# Replacements in a minibinder against a RelE/ParE family toxin

The target is a type II toxin-antitoxin system RelE/ParE family toxin from Hyphomicrobiales.

Target sequence: MKHRLTPKADTDIAGILRSTRKMFGPQQVLAYAKIISDGIDMVASDPNRVNCRVQDDVGAGVKSFHLEHVSARKGSASHQLFFVLKPDEDGQEEVVILSVLHDRMTPRRRLARVLRDEEVELPTASDPRR

Starting binder: SIEAEEAFVDESAWPLSFMLKAVRDNPESREENIKALFEHMKEVAKEAQNIKDKDVRQEAKDMLRSIYDEFIREFGGLGIEDLEEIKELIDQ

The predicted pose of the binder on its target:
Amino acid sequence: MKHRLTPKADTDIAGILRSTRKMFGPQQVLAYAKIISDGIDMVASDPNRVNCRVQDDVGAGVKSFHLEHVSARKGSASHQLFFVLKPDEDGQEEVVILSVLHDRMTPRRRLARVLRDEEVELPTASDPRR
Amino acid sequence: SIEAEEAFVDESAWPLSFMLKAVRDNPESREENIKALFEHMKEVAKEAQNIKDKDVRQEAKDMLRSIYDEFIREFGGLGIEDLEEIKELIDQ
């Protein structure tokens, strides 16, 4: 399944990698960037895997994937991917990575604006924006 | 901007959580790591008071409170200075 990142998700990843550099040095930037990339690939390959958790209280059709599941090592990552499935221009489902958030953040408030910006469409709603 | 205020909260959460982990994982340097954690928590708490958006400001407080509560649960019996100061800064 193809995927894309929102501008918010791109900004989040850049900030995370900037923090990785400050905390752990430049070699760890590459390692953590690979964890994020591999997590996105895992979500895109099967967005319904058991580690993709339903987050309907955050937003309609929102799911999350904790990046610690990339390596199967507990505590190997402190961030989660938040995503939705959304039809592309051709009507094919694509994974949209909405945001990448640290475990201590409160996703419900953070995702409301990015969901509005992404105009959640079919198949989650019968109500087109116009 | 609200985006800059949100970025501040995001970029604060990971270093604070890592510093708490360092306190937990390094008993031989615990006192030094507690001082570092508390200094950074105070800096973040004071800067959070300047956040204009009330929801973002509350999120910063909730993040700091979660670290404080976790710290107290594990280390609160050690007679540590500054606990009341940090709590008051978070609750402002």
């Amino acid at each position: 399944m193809k995927h894309r990142l929102t501008p918010k998700a791109d900004t989040d990843i850049a900030g995370i990698l900037r923090s990785t550099r400050k905390m752990f040095g430049p070699q760890q930037v590459l390692a953590y960037a690979k964890i994020i990339s591999d997590g996105i690939d895992m979500v895109a390959s099967d967005p319904n895997r058991v580690n993709c958790r339903v987050q309907d209280d955050v937003g309609a059709g929102v799911k999350s994937f904790h990046l610690e599941h990339v390596s199967a090592r507990k505590g190997s990552a402190s961030h989660q991917l938040f995503f939705v499935l959304k039809p592309d221009e051709d009507g094919q489902e694509e994974v949209v990575i909405l945001s990448v958030l640290h475990d201590r953040m409160t996703p419900r408030r953070r995702l409301a604006r990015v969901l509005r910006d992404e105009e959640v469409e079919l198949p989650t709603a019968s109500d087109p924006r116009r | 901007s609200i985006e800059a205020e949100e970025a501040f909260v995001d970029e604060s959460a990971w270093p604070l959580s890592f510093m708490l982990k360092a306190v937990r994982d390094n008993p031989e340097s615990r006192e030094e790591n507690i001082k570092a954690l508390f200094e950074h928590m105070k800096e973040v708490a004071k800067e959070a008071q300047n956040i204009k958006d009330k929801d973002v400001r509350q999120e910063a407080k909730d993040m700091l409170r979660s670290i404080y509560d976790e710290f107290i649960r594990e280390f609160g019996g050690l007679g540590i200075e500054d606990l009341e100061e940090i709590k008051e800064l978070i609750d402002q």

None of these binders has been made or assayed, so every structure and binding effect is a prediction.

## Helix 1 and the edges of the interface

Q: What does D10G, in the binder's helix 1, do to the starting design?

A: Predicted affinity rises. Asp10 forms a salt bridge with the target's Arg110 but also lies near the target's negatively charged Asp12. Gly10 only grazes the target's Met105 and Arg110. Relief from repulsion or crowding probably outweighs the lost bridge. This variant becomes the reference, the design on which further replacements are made and judged.

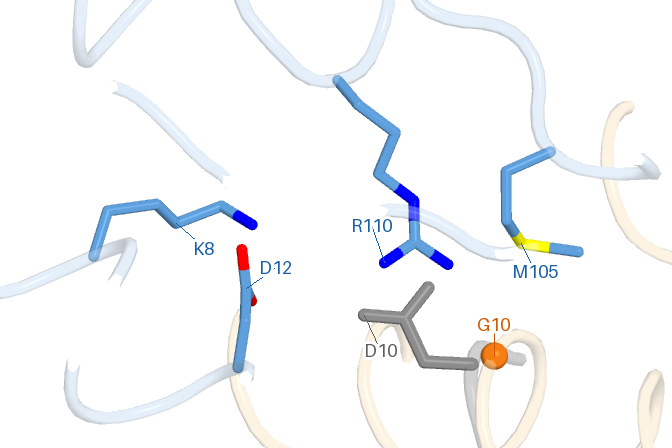
D10G near the target's Lys8, Asp12, Met105 and Arg110, with the old side chain gray, the new one orange and target residues blue. Throughout, dashed lines are the polar contacts of just the one model drawn; the text goes by what most predictions agree on, which may be fewer bonds.

Q: How does K54P, in helix 3, compare with the reference?

A: The modelled interface is essentially unchanged. Neither Lys54 nor Pro54 keeps steady contact with the target, so there is little to gain or lose. The reference retains lysine.

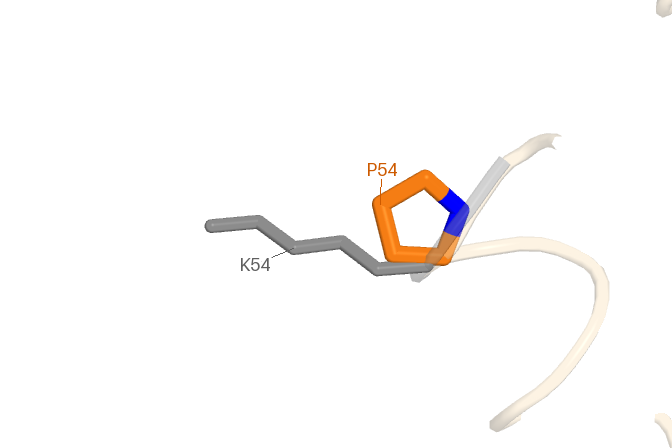
K54P, with no target residue near enough to draw.

Q: What follows from A13V in helix 1?

A: The modelled interface deteriorates. Ala13 rests against the target's His102, while valine also reaches Arg104 and Met105. Meanwhile, the binder's Glu59 loses its packing and backbone hydrogen bond with the target's Thr106, and the binder's Met63 leaves Arg104. The branched side chain seems to wedge this target loop away from helix 3. Alanine stays.

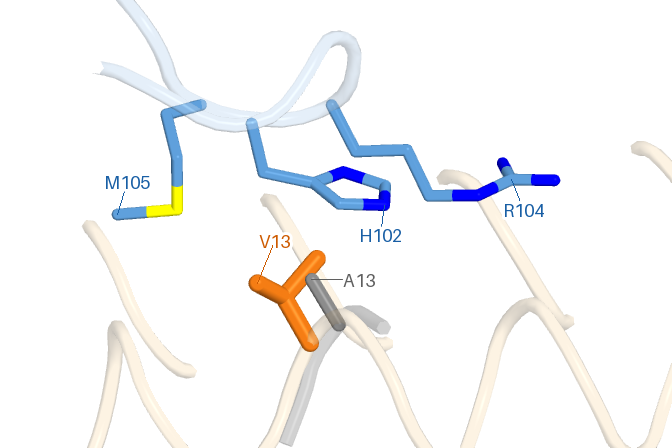
A13V beside the target's His102, Arg104 and Met105.

Q: How does P15Q, further along helix 1, fare?

A: It raises predicted affinity. Both residues lie against the target's Met23. Elsewhere, the binder's Glu11 switches its salt bridge from the target's Arg18 to Lys22, and the binder's Glu6 loses one with Arg113. These contacts offer no clear explanation, though restoring the backbone NH that proline lacks may steady the helix. Gln15 joins Gly10 in the reference.

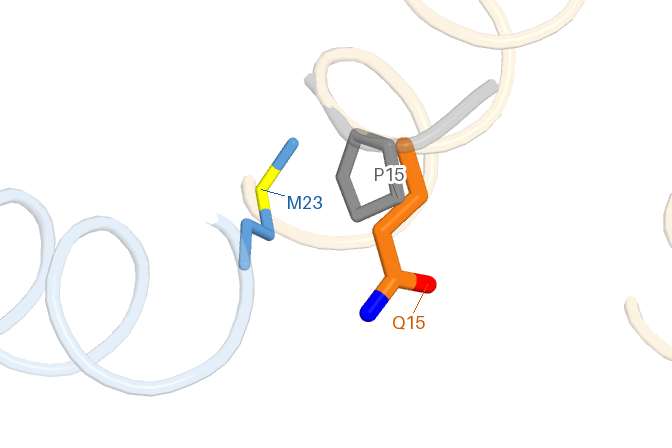
P15Q next to the target's Met23.

Q: What happens with E11F in helix 1?

A: Predicted affinity falls. Glu11 pairs with the target's Lys22, whereas phenylalanine lies against Ser19, Lys22 and Met23. The binder's Asp55 also gains a salt bridge with the target's Arg109, yet the added contacts bring no net benefit. A large nonpolar ring may suit this partly polar surface poorly, and the reference keeps Glu11.

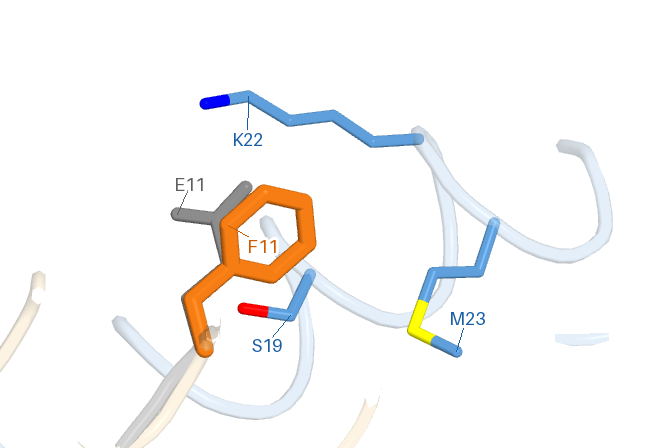
E11F with the target's Ser19, Lys22 and Met23.

Q: Does E3T, near the binder's N-terminus, make a difference?

A: Predicted affinity holds about level. Glu3 has no lasting target contact and threonine merely brushes the target's Thr11, so the position appears peripheral. The replacement is not carried forward.

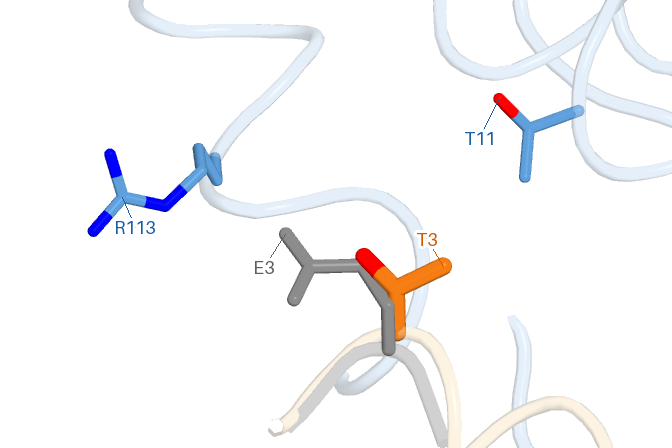
E3T with the target's Thr11 and Arg113.

## Where helices 1 and 3 meet the target

Q: What is the combined effect of W14Y in helix 1 with E59S and I67M in helix 3?

A: Together they make the modelled interface deteriorate. Trp14 sits among the target's Ile16, Ser19, Thr20, Met23, Phe24, Tyr32, His79 and His102. Tyrosine keeps most of that packing, loses Tyr32 and hydrogen-bonds to Thr20. Met67 lies against the target's Arg104, as isoleucine does.

The sharpest change is at binder position 59. Glutamate packs along the target's Met105, Thr106 and Arg110, hydrogen-bonds to the Thr106 backbone and forms a salt bridge with Arg110. The shorter, neutral serine touches only Arg109. That loss is a plausible cause, although this variant cannot separate the replacements. None is kept.

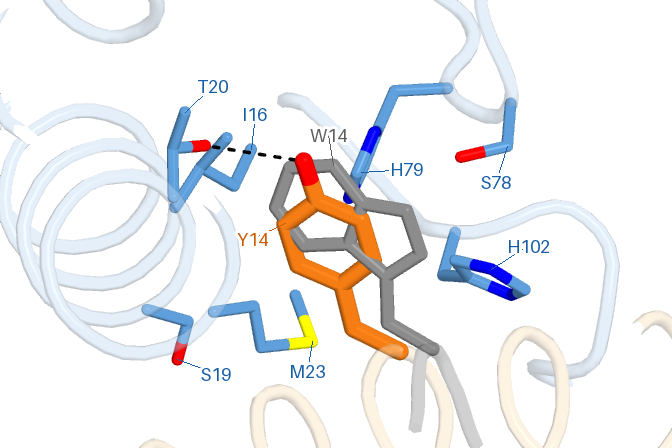
W14Y among the target's Ile16, Ser19, Thr20, Met23, Ser78, His79 and His102.

Q: What does S66D do in helix 3?

A: The modelled interface is about as good as before. Ser66 hydrogen-bonds to the target's Arg104, while aspartate hardly reaches it, and the binder's Met63 loses contact with the target's Met105. A negative charge near arginine may offset these losses, but no salt bridge forms. Serine remains.

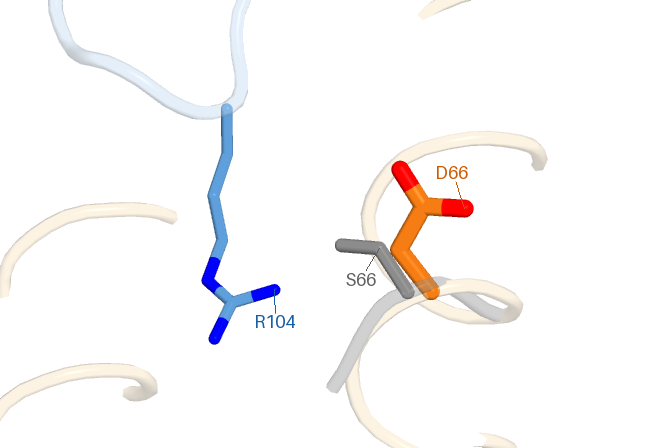
S66D beside the target's Arg104.

Q: How does A13P, in helix 1, compare?

A: Predicted affinity falls sharply. Like valine, proline extends beyond the target's His102 to Arg104 and Met105. Again the binder's Glu59 loses its hydrogen bond to the Thr106 backbone, and Met63 loses Arg104. Among other shifts, the binder's Glu11 parts from the target's Lys22. The repeated pattern suggests a space sized for alanine, and proline may also distort the helix. Ala13 is retained.

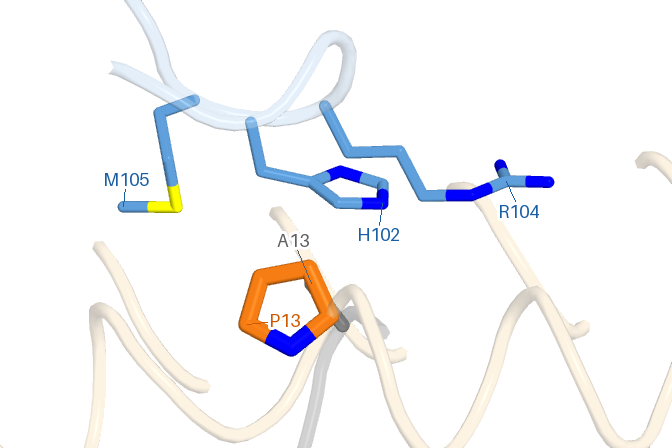
A13P against the target's His102, Arg104 and Met105.

Q: What comes of I2V and E6F in helix 1 together with E59Y in helix 3?

A: The modelled interface deteriorates badly. Binder position 2 skims the target's Arg113 either way. Phe6 packs against the target's Lys8, Leu101, Met105 and Arg110 but lacks the backbone-mediated hydrogen bond that joins Glu6 to Arg110. Tyr59 preserves the hydrogen bond to the Thr106 backbone but gives up the Arg110 salt bridge. The binder's Ala13 also comes away from His102.

Leaving Arg110 without these polar partners probably hurts, though no single replacement can be blamed. The reference stands.

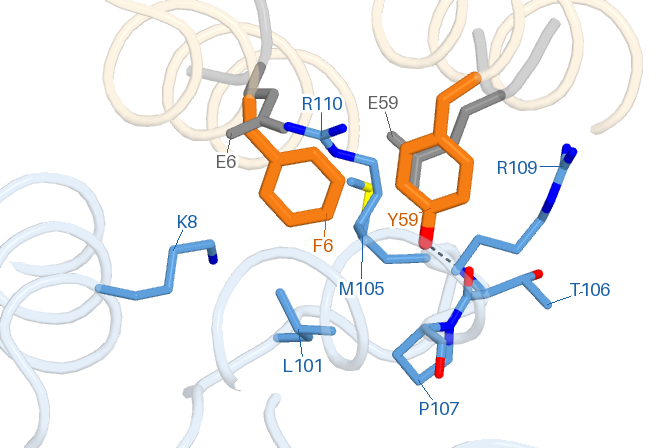
E59Y and E6F with the target's Lys8, Leu101, Met105, Thr106, Pro107, Arg109 and Arg110.

Q: And E3A in helix 1 with E59Q and S66P in helix 3?

A: A large fall in predicted affinity follows. Binder position 3 stays clear of the target. Gln59 hydrogen-bonds to the target's Arg110 and touches Arg109, but loses the salt bridge and the hold on Met105 and Thr106. The target's Arg104 loses its hydrogen bonds with both Ser66 and Ser17 of the binder. Neutralizing position 59 and putting proline within helix 3 could each contribute. The variant is set aside.

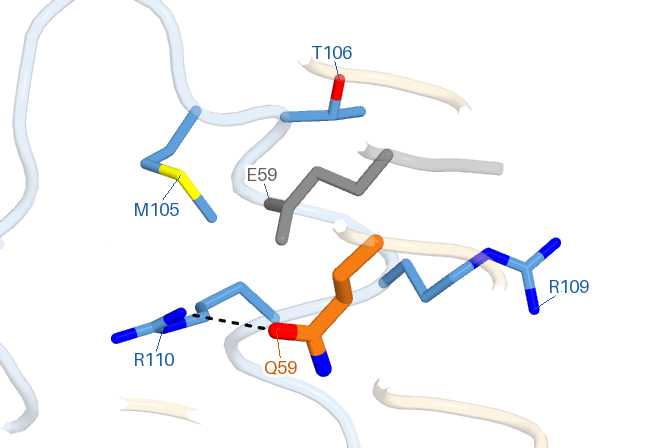
E59Q near the target's Met105, Thr106, Arg109 and Arg110.

## Along the binder's first helix

Q: How does the interface respond to E11V?

A: Predicted affinity falls. The binder's salt bridge with the target's Lys22 disappears, and valine makes only glancing contact with Ser19. Valine's branching also makes it a poorer helix former than glutamate, which may matter here. Glu11 stays.

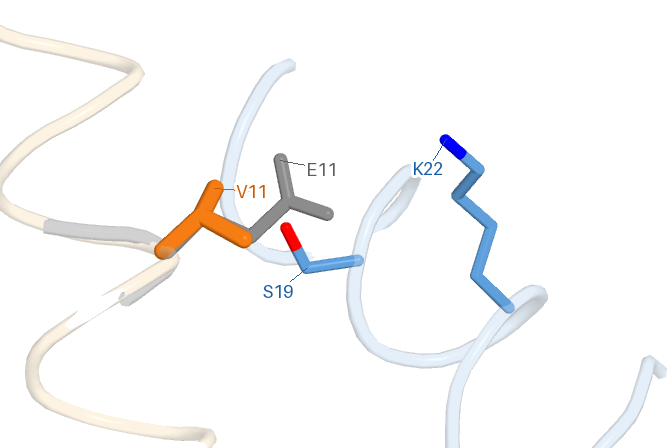
E11V with the target's Ser19 and Lys22.

Q: What about E11A?

A: This time predicted affinity hardly moves. Alanine also gives up the target's Lys22 and just brushes Ser19, while the binder's Asp55 gains a bridge to Arg109. The Lys22 bridge therefore looks dispensable, and its loss alone does not explain the phenylalanine and valine results. Their bulk or lower helix preference is a likelier reason. The reference keeps glutamate.

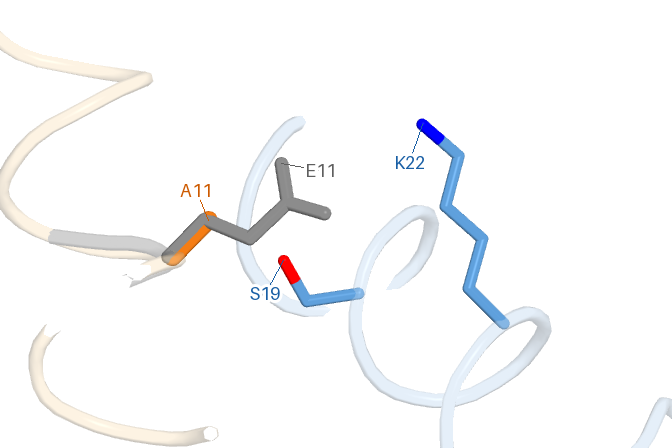
E11A with the target's Ser19 and Lys22.

Q: What results from E6Q, V9Y and F18K, all in helix 1?

A: The modelled interface deteriorates severely, and the binder adopts a different pose. In the reference, binder residues Glu6 and Val9 meet the target's Arg110 and Met105, and Phe18 rests on Met23 and Phe24. Now Gln6 hydrogen-bonds to the target's Arg18, Tyr9 lies against Arg21 and Val29, and Lys18 pairs with the target's Asp10. Enlarging position 9 or placing a charge against a nonpolar patch may undermine the original pose, but the effects cannot be separated. All are discarded.

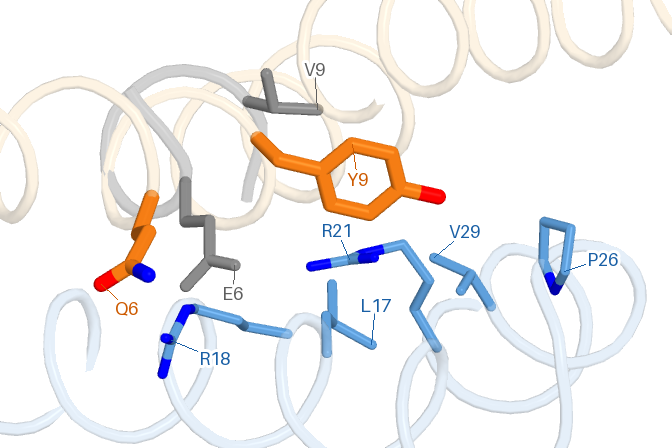
V9Y and E6Q, with the old binder overlaid on the new pose, near the target's Leu17, Arg18, Arg21, Pro26 and Val29.

Q: How does W14Y fare alongside K54P and R65Y in helix 3?

A: The modelled interface improves. Tyr14 packs against the target's Ile16, Ser19, Met23, His79 and His102, giving up tryptophan's contacts with Phe24 and Tyr32 while hydrogen-bonding to Thr20. Binder positions 54 and 65 have no steady target contact before or after. The binder's Glu11 returns from the target's Lys22 to Arg18, and Phe18 loses Met23.

The tyrosine hydroxyl is an appealing explanation, especially as K54P alone changes little. However, W14Y also appears in the poorer variant with E59S and I67M, and an indirect effect of R65Y remains possible. All three replacements enter the reference.

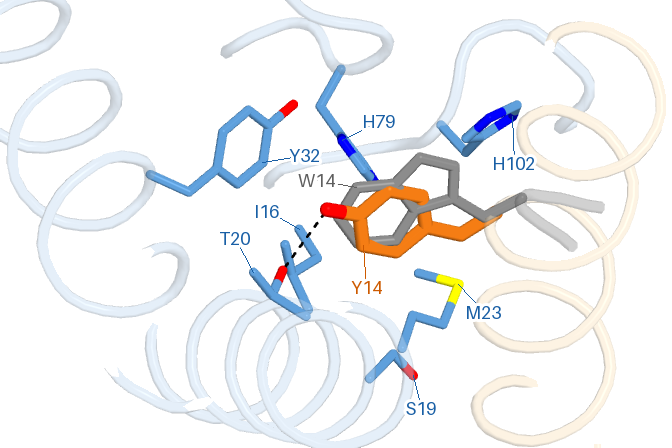
W14Y among the target's Ile16, Ser19, Thr20, Met23, Tyr32, His79 and His102.

## The target's surface from His102 to Arg110

Q: What do G10D and A13L in helix 1 do together with M63F in helix 3?

A: Predicted affinity falls steeply. Asp10 restores the salt bridge with the target's Arg110, along with the unfavorable proximity to Asp12. Leu13 reaches past His102 to Arg104 and Met105, while Phe63 loses methionine's packing on those same residues. The binder's Val9 also leaves Met105, among other losses. This agrees with the earlier preference for small residues at 10 and 13, without showing each replacement's share. None is adopted.

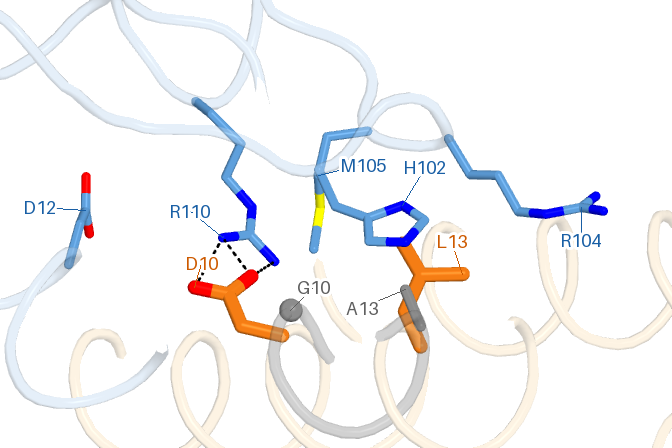
A13L and G10D with the target's Asp12, His102, Arg104, Met105 and Arg110.

Q: What is the effect of Q58R in helix 3?

A: The modelled interface holds roughly steady. Both side chains lie against the target's Arg109, and arginine brings a like charge close to it. Elsewhere, the binder's Glu11 gains a hydrogen bond to the target's Ser19. Flexible side chains and surrounding water may soften the repulsion. Gln58 remains.

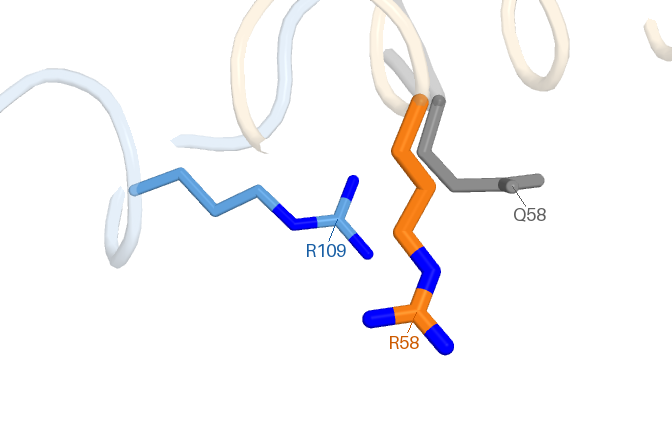
Q58R beside the target's Arg109.

## The patch at Met23 and Phe24

Q: How does F18N, in helix 1, compare with the reference?

A: Little changes in predicted affinity. The binder's Phe18 rests on the target's Phe24, and asparagine touches both Met23 and Phe24. An aromatic ring is apparently unnecessary here, but removing it offers no advantage, so Phe18 stays.

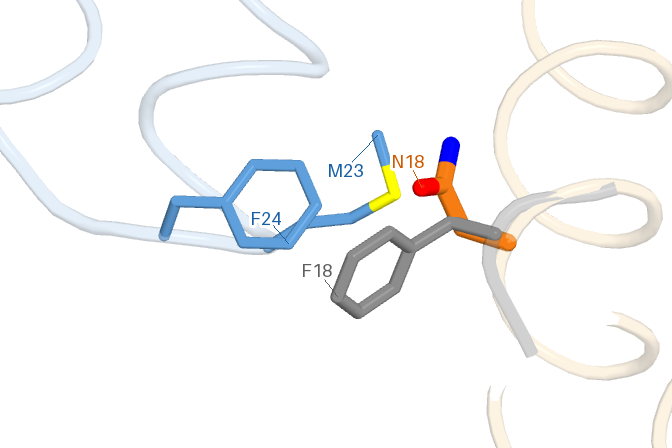
F18N with the target's Met23 and Phe24.

Q: And F18M?

A: Predicted affinity is again about the same. The flexible, nonpolar methionine covers the target's Met23 as well as Phe24, and the binder's Gln15 gains a hydrogen bond to Ser19. The position seems to accept varied neutral side chains. The reference keeps phenylalanine.

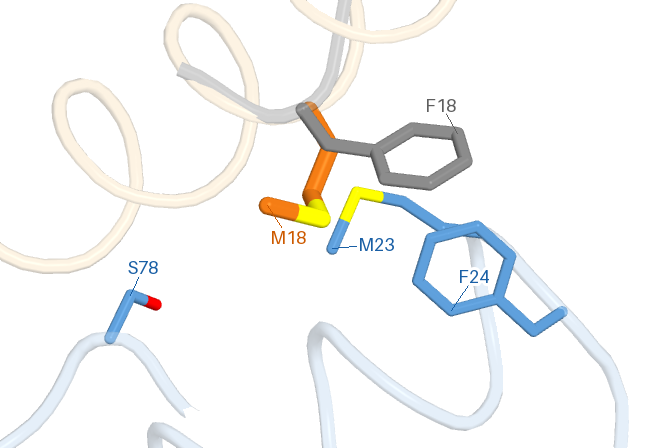
F18M near the target's Met23, Phe24 and Ser78.

## The whole interface

The best design carries D10G, W14Y, P15Q, K54P and R65Y. Its predicted affinity is far above that of the starting design, and its interface is modelled with confidence.

Final binder: SIEAEEAFVGESAYQLSFMLKAVRDNPESREENIKALFEHMKEVAKEAQNIKDPDVRQEAKDMLYSIYDEFIREFGGLGIEDLEEIKELIDQ

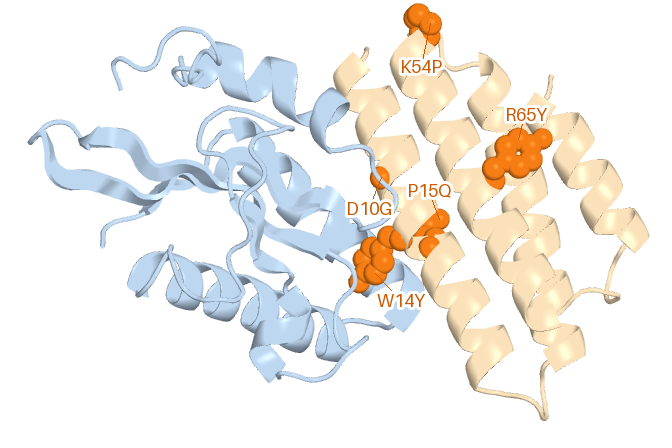
The final complex, with the target pale blue, the binder pale orange and side chains that differ from the start shown as orange spheres.

On binder helix 1, the predictions favor an aromatic residue at 14, nestled among the target's Ile16, Ser19, Met23, His79 and His102, with tyrosine adding a hydrogen bond to Thr20. They favor glycine over aspartate at 10, alanine at 13 and glutamine over proline at 15. Val9 covers the target's Met105, and Glu6 holds Arg110. Position 11 accepts glutamate or alanine, while 18 accepts phenylalanine, methionine or asparagine.

On helix 3, they favor keeping Glu59, whose length and charge let it engage both the target's Thr106 backbone and Arg110. Every variant replacing it does worse, although each carries other replacements too. The target's Arg104 is held by packing from the binder's Met63 and Ile67, hydrogen bonds from Ser17 and Ser66, and a salt bridge from Glu70.

The predictions argue against enlarging position 13, putting phenylalanine or valine at 11, placing an acid beside the target's Asp12, and stripping Arg104 or Arg110 of their polar partners. In these models, extra contact is no gain when it displaces the binder's hold on the target from Arg104 to Arg110.